# Designing a minibinder for EsiB

A surface that mixes aromatic rings with charged side chains poses a chemical problem: a binder must cover greasy patches without stranding polar groups away from water. The largely helical site on secretory immunoglobulin A-binding protein EsiB, from Pontiella desulfatans, is such a surface. All structures and binding outcomes here were computed, not measured.

Target sequence: MKSFVLVCSFAWSTFSVQAVGQFTTAMEHFEKKEYQKAELIFRQEATSDNVAAYYYLGKCCSESDRLEEAVKWYQKGAELKDPAAQNGLAWCYQNGLGVYVDLSEAIRLYRLSAEQDFPKAMSNLGYCYSNGIGVKEDHKIGFEWFSKAAEKHNPYAEYAIGFAYFYGLGVEENREKCA

Starting binder: MEITFKEHMNAQRELLEELADSGSSSDDIDDEFLDAIDAIDVDNVDDETKEQVADLLERLHPLFQKFFQR

Modelled complex:
């Protein structure tokens, strides 16, 4: 459910038939960038059974520049093991958004999210290894994480693999493979 | 994982289009990069094509790292 809500907009064909509810309405507001309206509804929907609402509350707060509040919502989703919230919270720790920078915590949360096959977290973890952010720089480990994300069609990871082949970063240089 | 040269160029286009849709870059910069990507002959990868890609990547890579790592 969690990753579905991140990548899926109201445009996927089956959503409105099965459950026309307040969460669907909140997502419509969110997609129109009506963050205050979306936030009101997501607050009503937030429960342990609808874990995805916590991630979107964090996003609404973040888009409204209420970064400390965004972190609180991401933390609730992360405690309930929502990988989108784990990834969002990791990003906050990496960049000091609503919290002080803590690269060790960022890596821990990215790994928890990536181990749930969340492609953006796989890509972010690959980025961290490729650039030595919170970990010792290791282009081979970075390439391995990017490869997993690219198998799930993460666009940045697909780009990063081509870049790695083009310059020999964690793989033998092969500009014909530089896809 | 193996990705073809054509798939890699498509991934660059896709990222640039996402950046343009976000409003984080100017329309002139986005059009310049898209024109450069479109000029690359993905079906005939020779040394000149590889140099074109290297020049393009020197400009695109910092941009992509800045905007798409989250």
């Amino acid at each position: 459910m969690k990753s579905f809500v991140l990548v899926c907009s109201f445009a996927w064909s089956t959503f409105s038939v099965q459950a026309v509810g307040q969460f669907t309405t909140a997502m419509e507001h969110f997609e129109k960038k009506e963050y205050q309206k979306a936030e009101l509804i997501f607050r009503q929907e937030a429960t342990s059974d609808n874990v995805a609402a916590y991630y979107y509350l964090g996003k609404c707060c973040s888009e409204s520049d209420r970064l400390e509040e965004a972190v609180k919502w991401y933390q609730k989703g992360a405690e309930l093991k929502d990988p989108a919230a784990q990834n969002g919270l990791a990003w906050c720790y990496q960049n000091g958004l609503g919290v002080y920078v803590d690269l060790s915590e960022a890596i821990r949360l990215y790994r928890l999210s990536a181990e749930q096959d969340f492609p953006k977290a796989m890509s972010n973890l690959g980025y961290c290894y490729s650039n030595g952010i919170g970990v010792k720089e290791d282009h081979k480990i970075g390439f391995e994480w990017f490869s997993k994300a690219a198998e799930k069609h993460n666009p940045y990871a697909e780009y990063a693999i081509g870049f790695a082949y083009f310059y020999g970063l964690g793989v033998e240089e092969n500009r014909e493979k530089c896809a | 994982m193996e990705i073809t040269f054509k798939e890699h160029m498509n991934a660059q286009r896709e990222l640039l289009e996402e950046l343009a849709d976000s409003g984080s870059s100017s329309d002139d910069i986005d059009d310049e990069f898209l024109d450069a990507i479109d000029a690359i002959d993905v079906d005939n990868v020779d040394d000149e094509t590889k140099e074109q890609v290297a020049d393009l990547l020197e400009r695109l890579h910092p941009l992509f790292q800045k905007f798409f790592q989250r």

The 70-residue binder met the target mainly through its first and third helices and its end loops. Each candidate carried substitutions in the best design so far and was compared with it.

## Alanine 11 to glutamine, lysine 50 to glycine, arginine 70 to lysine

This candidate was predicted to weaken binding and was dropped. Binder Ala11 had rested against target Glu158 and Tyr159, Lys50 had formed a salt bridge with target Glu176, and Arg70 had lain on target Trp91. No reliable complex emerged, and no single substitution could be blamed.

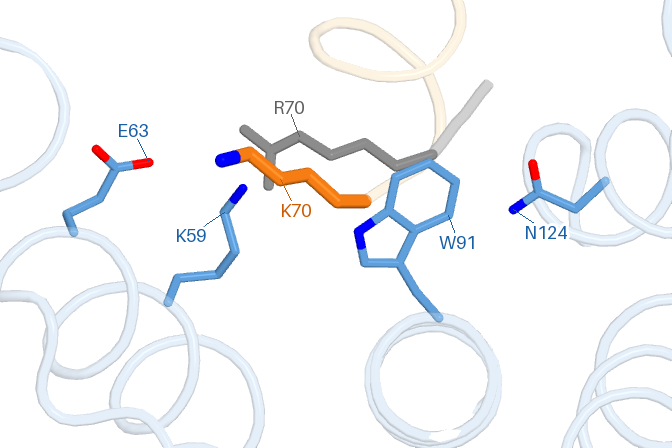
Arginine 70 to lysine near target Lys59, Glu63 and Trp91, with the old side chain gray, the new one orange and target residues blue. Here and below, any dashes link polar atoms that lie close in one sampled model; some don't hold up in repeat predictions, and the text doesn't count them.

## Alanine 11 to arginine

Alone, this first-helix substitution was also predicted to weaken binding. Arginine might have paired with target Glu158, but the binder's placement became uncertain. The spot beside target Tyr159 probably suited a small side chain, and alanine stayed.

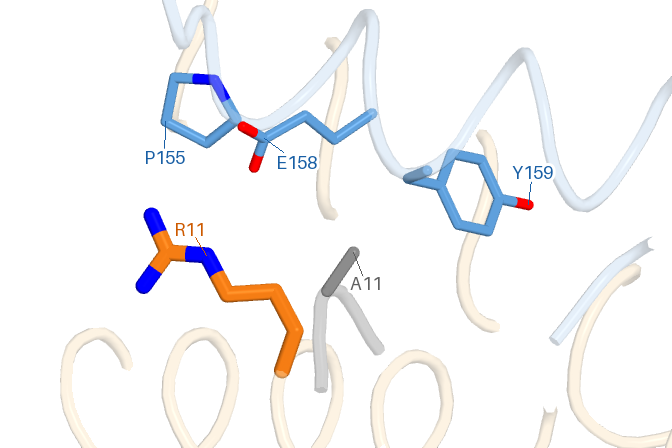
Alanine 11 to arginine beside target Pro155, Glu158 and Tyr159.

## Histidine 8 to phenylalanine, glutamate 14 to leucine

Together, these first-helix substitutions were predicted to strengthen binding greatly, and both were kept. Binder His8 had touched target Tyr159, Gly162 and Cys178, hydrogen bonding to the backbone of the last. Phe8 gave up that bond but retained the packing and reached target Phe163, plausibly a better match for these nonpolar surroundings. Leu14 made no lasting contact, but removed a negative charge near target Glu158. Either change could have driven the gain.

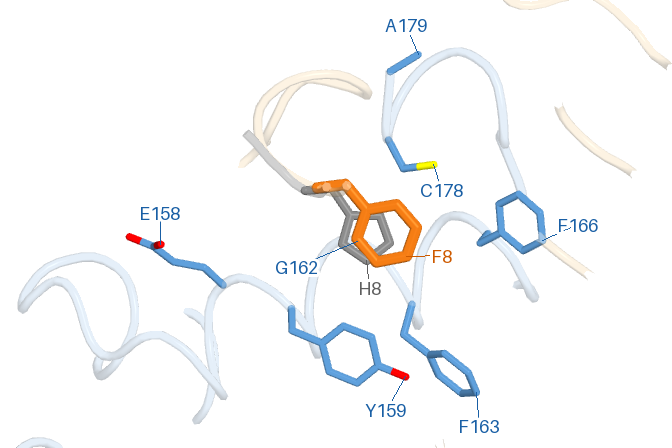
Histidine 8 to phenylalanine among target Tyr159, Gly162, Phe163 and Cys178.

## Glutamate 2 to lysine, lysine 50 to leucine, phenylalanine 67 to isoleucine

The models predicted that this trio would strengthen binding, and it became the best design so far. Binder Lys2 lay against target Ala179, replacing glutamate's salt bridge to target Lys177. In the third helix, Leu50 lost the bridge to target Glu176 but still leaned on target Arg175. Position 67 had no stable target contact before or after.

A backbone hydrogen bond to target Cys178 also passed from binder Phe5 to Ile3. The gain had no clear source, but the two salt bridges appeared dispensable.

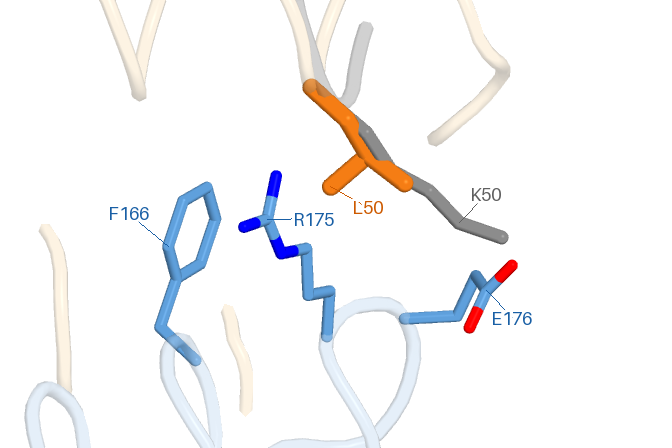
Lysine 50 to leucine near target Phe166, Arg175 and Glu176.

## Alanine 11 to lysine, phenylalanine 33 to aspartate, glutamine 65 to glutamate

Predicted binding weakened sharply, and the candidate was discarded without yielding a dependable complex. Besides enlarging position 11, it put charges on binder position 65, which had touched target Tyr127, and position 33. Phe33 lay in the second helix, off the interface, so its loss may have disturbed the binder's own fold.

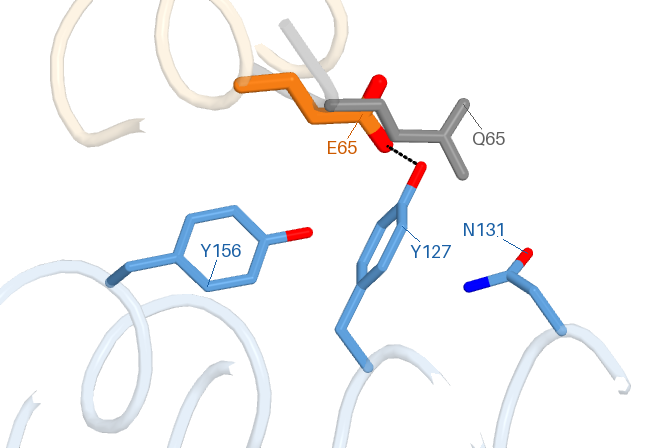
Glutamine 65 to glutamate near target Tyr127, Asn131 and Tyr156.

## Alanine 11 to lysine

By itself, the lysine was predicted to weaken binding severely, enough to account for the previous result. Alanine's fit against target Glu158 and Tyr159 gave way to an uncertain placement, again suggesting limited room. It was not kept.

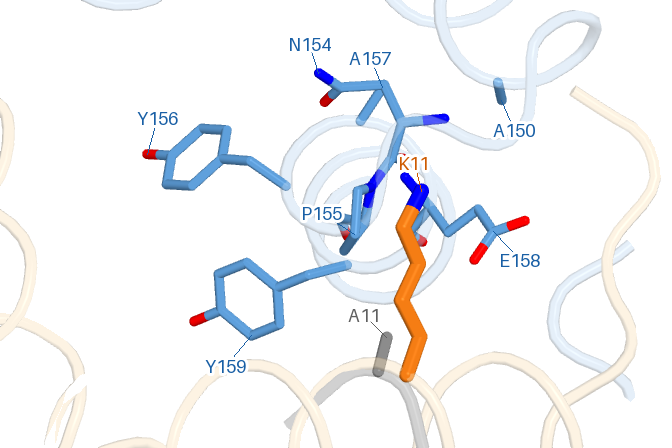
Alanine 11 to lysine, laid onto the earlier design's pose, near target Pro155, Glu158 and Tyr159.

## Phenylalanine 8 to tyrosine

One added hydroxyl was predicted to weaken binding greatly, leaving no trustworthy complex. Binder Phe8 had nestled among target Tyr159, Gly162, Phe163 and Cys178, where a hydroxyl probably lacked space or a hydrogen-bonding partner. Phenylalanine remained.

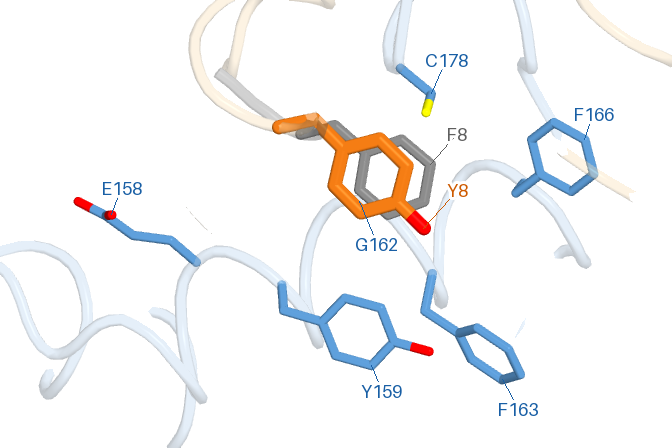
Phenylalanine 8 to tyrosine among target Tyr159, Gly162, Phe163 and Cys178.

## Isoleucine 3 to tryptophan, phenylalanine 8 to tyrosine, arginine 70 to tryptophan

This aromatic set was likewise predicted to weaken binding heavily and was rejected. Binder Ile3 had fitted against target Ile161 and Gly162, while Arg70 had by now formed a salt bridge with target Glu63. The new complex was too uncertain to read, and since Tyr8 alone had been so costly, neither tryptophan could be judged.

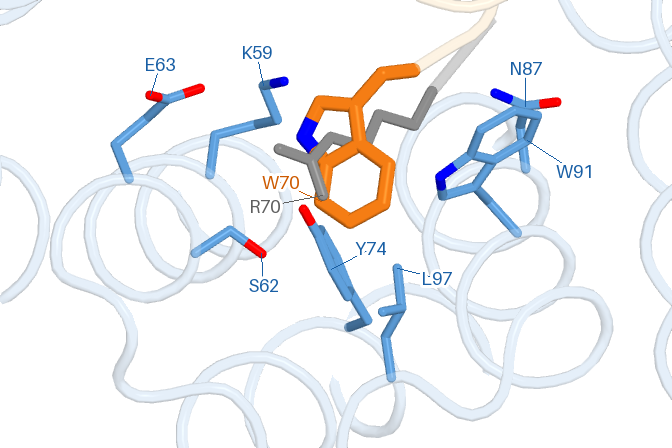
Arginine 70 to tryptophan near target Lys59, Glu63 and Trp91.

## Phenylalanine 68 to leucine

Predicted binding was essentially unchanged, so the substitution was not adopted. In the binder's C-terminal loop, Phe68 had only grazed target Trp91 and Asn124. Leucine settled against both, plus target Tyr127 and Tyr156. Lost packing at binder Ile3 and Arg70 may have offset this.

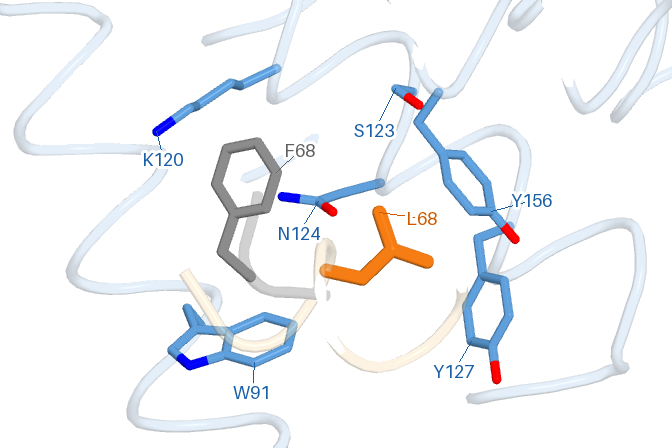
Phenylalanine 68 to leucine near target Trp91, Asn124, Tyr127 and Tyr156.

## Alanine 11 to lysine, phenylalanine 68 to proline

The pair was predicted to weaken binding and was set aside. This time binder Lys11 formed a salt bridge with target Glu158, while Pro68 merely brushed target Trp91. Binder Met1 and Ile3 both lost contact with target Ile161, suggesting that accommodating lysine shifted the N-terminal loop.

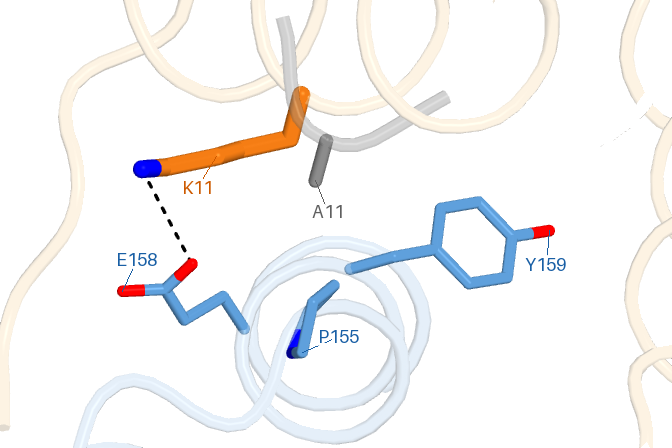
Alanine 11 to lysine beside target Pro155, Glu158 and Tyr159.

## Isoleucine 3 to valine, glutamine 12 to asparagine

Shortening both side chains was predicted to weaken binding markedly, and neither change was retained. Binder Val3 still touched target Ile161 but lost target Gly162, and the backbone bond to target Cys178 returned to binder Phe5. Asn12 still met target Tyr159. Looser packing at position 3 was a plausible cause, though it was not isolated.

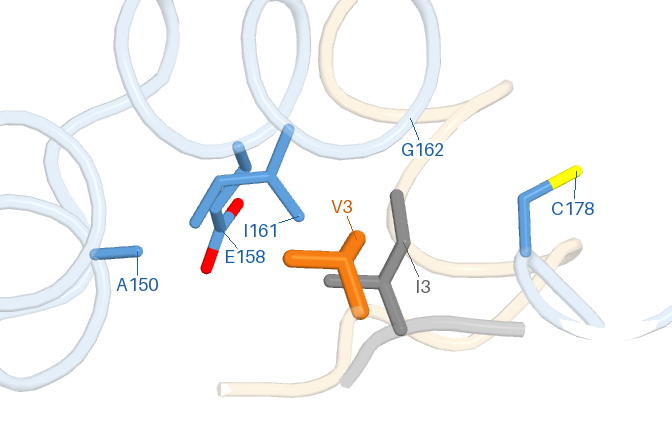
Isoleucine 3 to valine near target Ile161, Gly162 and Cys178.

## Glutamine 65 to lysine

A positive charge at this third-helix position was predicted to weaken binding, so glutamine stayed. Both side chains rested on target Tyr127, and the contacts did not explain the difference.

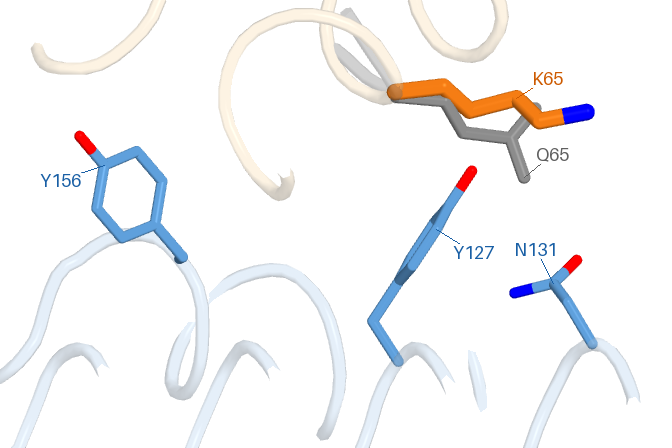
Glutamine 65 to lysine near target Tyr127, Asn131 and Tyr156.

## Lysine 2 to glutamate, phenylalanine 5 to leucine, leucine 57 to glutamine

These substitutions were predicted to weaken binding and went no further. Binder Glu2 lost touch with the target, while Leu5 made closer contact with target Cys178. In the third helix, Leu57 had packed against target Tyr159, Phe163, Phe166 and Tyr167; glutamine kept only Tyr159, adding a hydrogen bond to it. A polar amide probably suited this aromatic cluster poorly, though the other changes could have contributed.

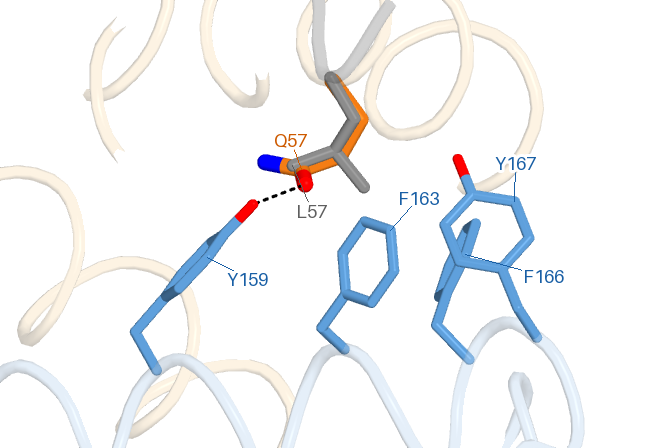
Leucine 57 to glutamine among target Tyr159, Phe163, Phe166 and Tyr167.

## Phenylalanine 68 to proline

On its own, proline was predicted to strengthen binding, and it was carried forward. Binder Pro68 only skimmed target Trp91, but Gln65 gained a hydrogen bond to target Tyr156, and Arg70 no longer had an unfavorable charge contact with target Lys59. Proline's rigid backbone may have repositioned the tail. The result also implicated Lys11 in the earlier pairing's loss.

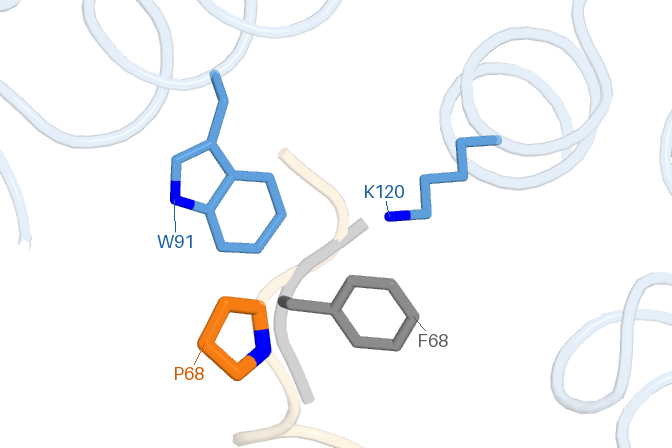
Phenylalanine 68 to proline near target Trp91 and Lys120.

## Glutamine 12 to arginine, leucine 50 to isoleucine

This candidate was predicted to weaken binding greatly and was dropped. Binder Arg12 made only glancing contact with target Tyr159, against which glutamine had packed. Ile50 kept target Arg175 and added target Phe166, although its branching near the backbone is less favorable in a helix. The two effects could not be separated.

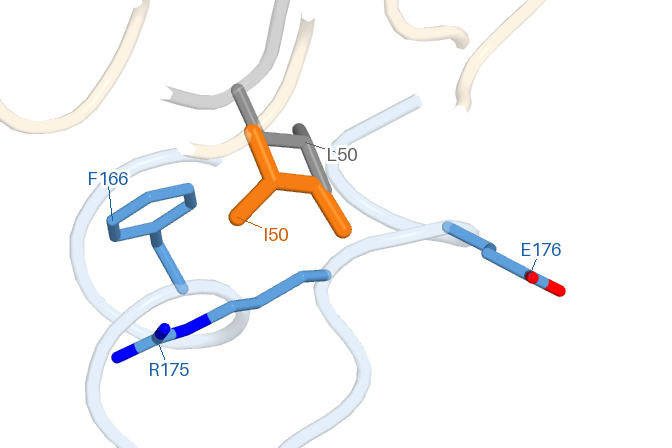
Leucine 50 to isoleucine near target Phe166, Arg175 and Glu176.

## The resulting design

The best design overall carried Lys2, Phe8, Leu14, Leu50, Ile67 and Pro68. It gave a confidently modelled interface and was predicted to bind far more strongly than the starting binder.

Final sequence: MKITFKEFMNAQRLLLEELADSGSSSDDIDDEFLDAIDAIDVDNVDDETLEQVADLLERLHPLFQKIPQR

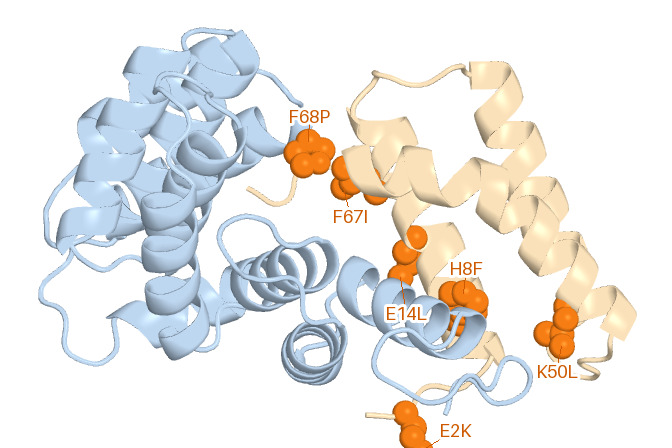
The final complex, with the target pale blue, the binder pale orange and side chains that differ from the start as orange spheres.

## What the target wanted

The predictions favored nonpolar packing around target Tyr159, Phe163 and Phe166, supplied chiefly by binder Phe8 and Leu57 and supported by Leu15, Val53, Ala54, His61 and Phe64. Near target Glu158, they favored a small Ala11 and, less certainly, an uncharged position 14. At one end, binder Ile3 fitted against target Ile161 and Gly162. At the other, they favored a neutral Gln65 and a rigid Pro68, with Arg70 reaching target Glu63.

They argued against long, charged side chains at binder position 11, a hydroxyl at 8 and lysine at 65. Evidence against shortening Ile3, replacing Gln12 or making Leu57 polar was weaker, because those substitutions were never tested alone.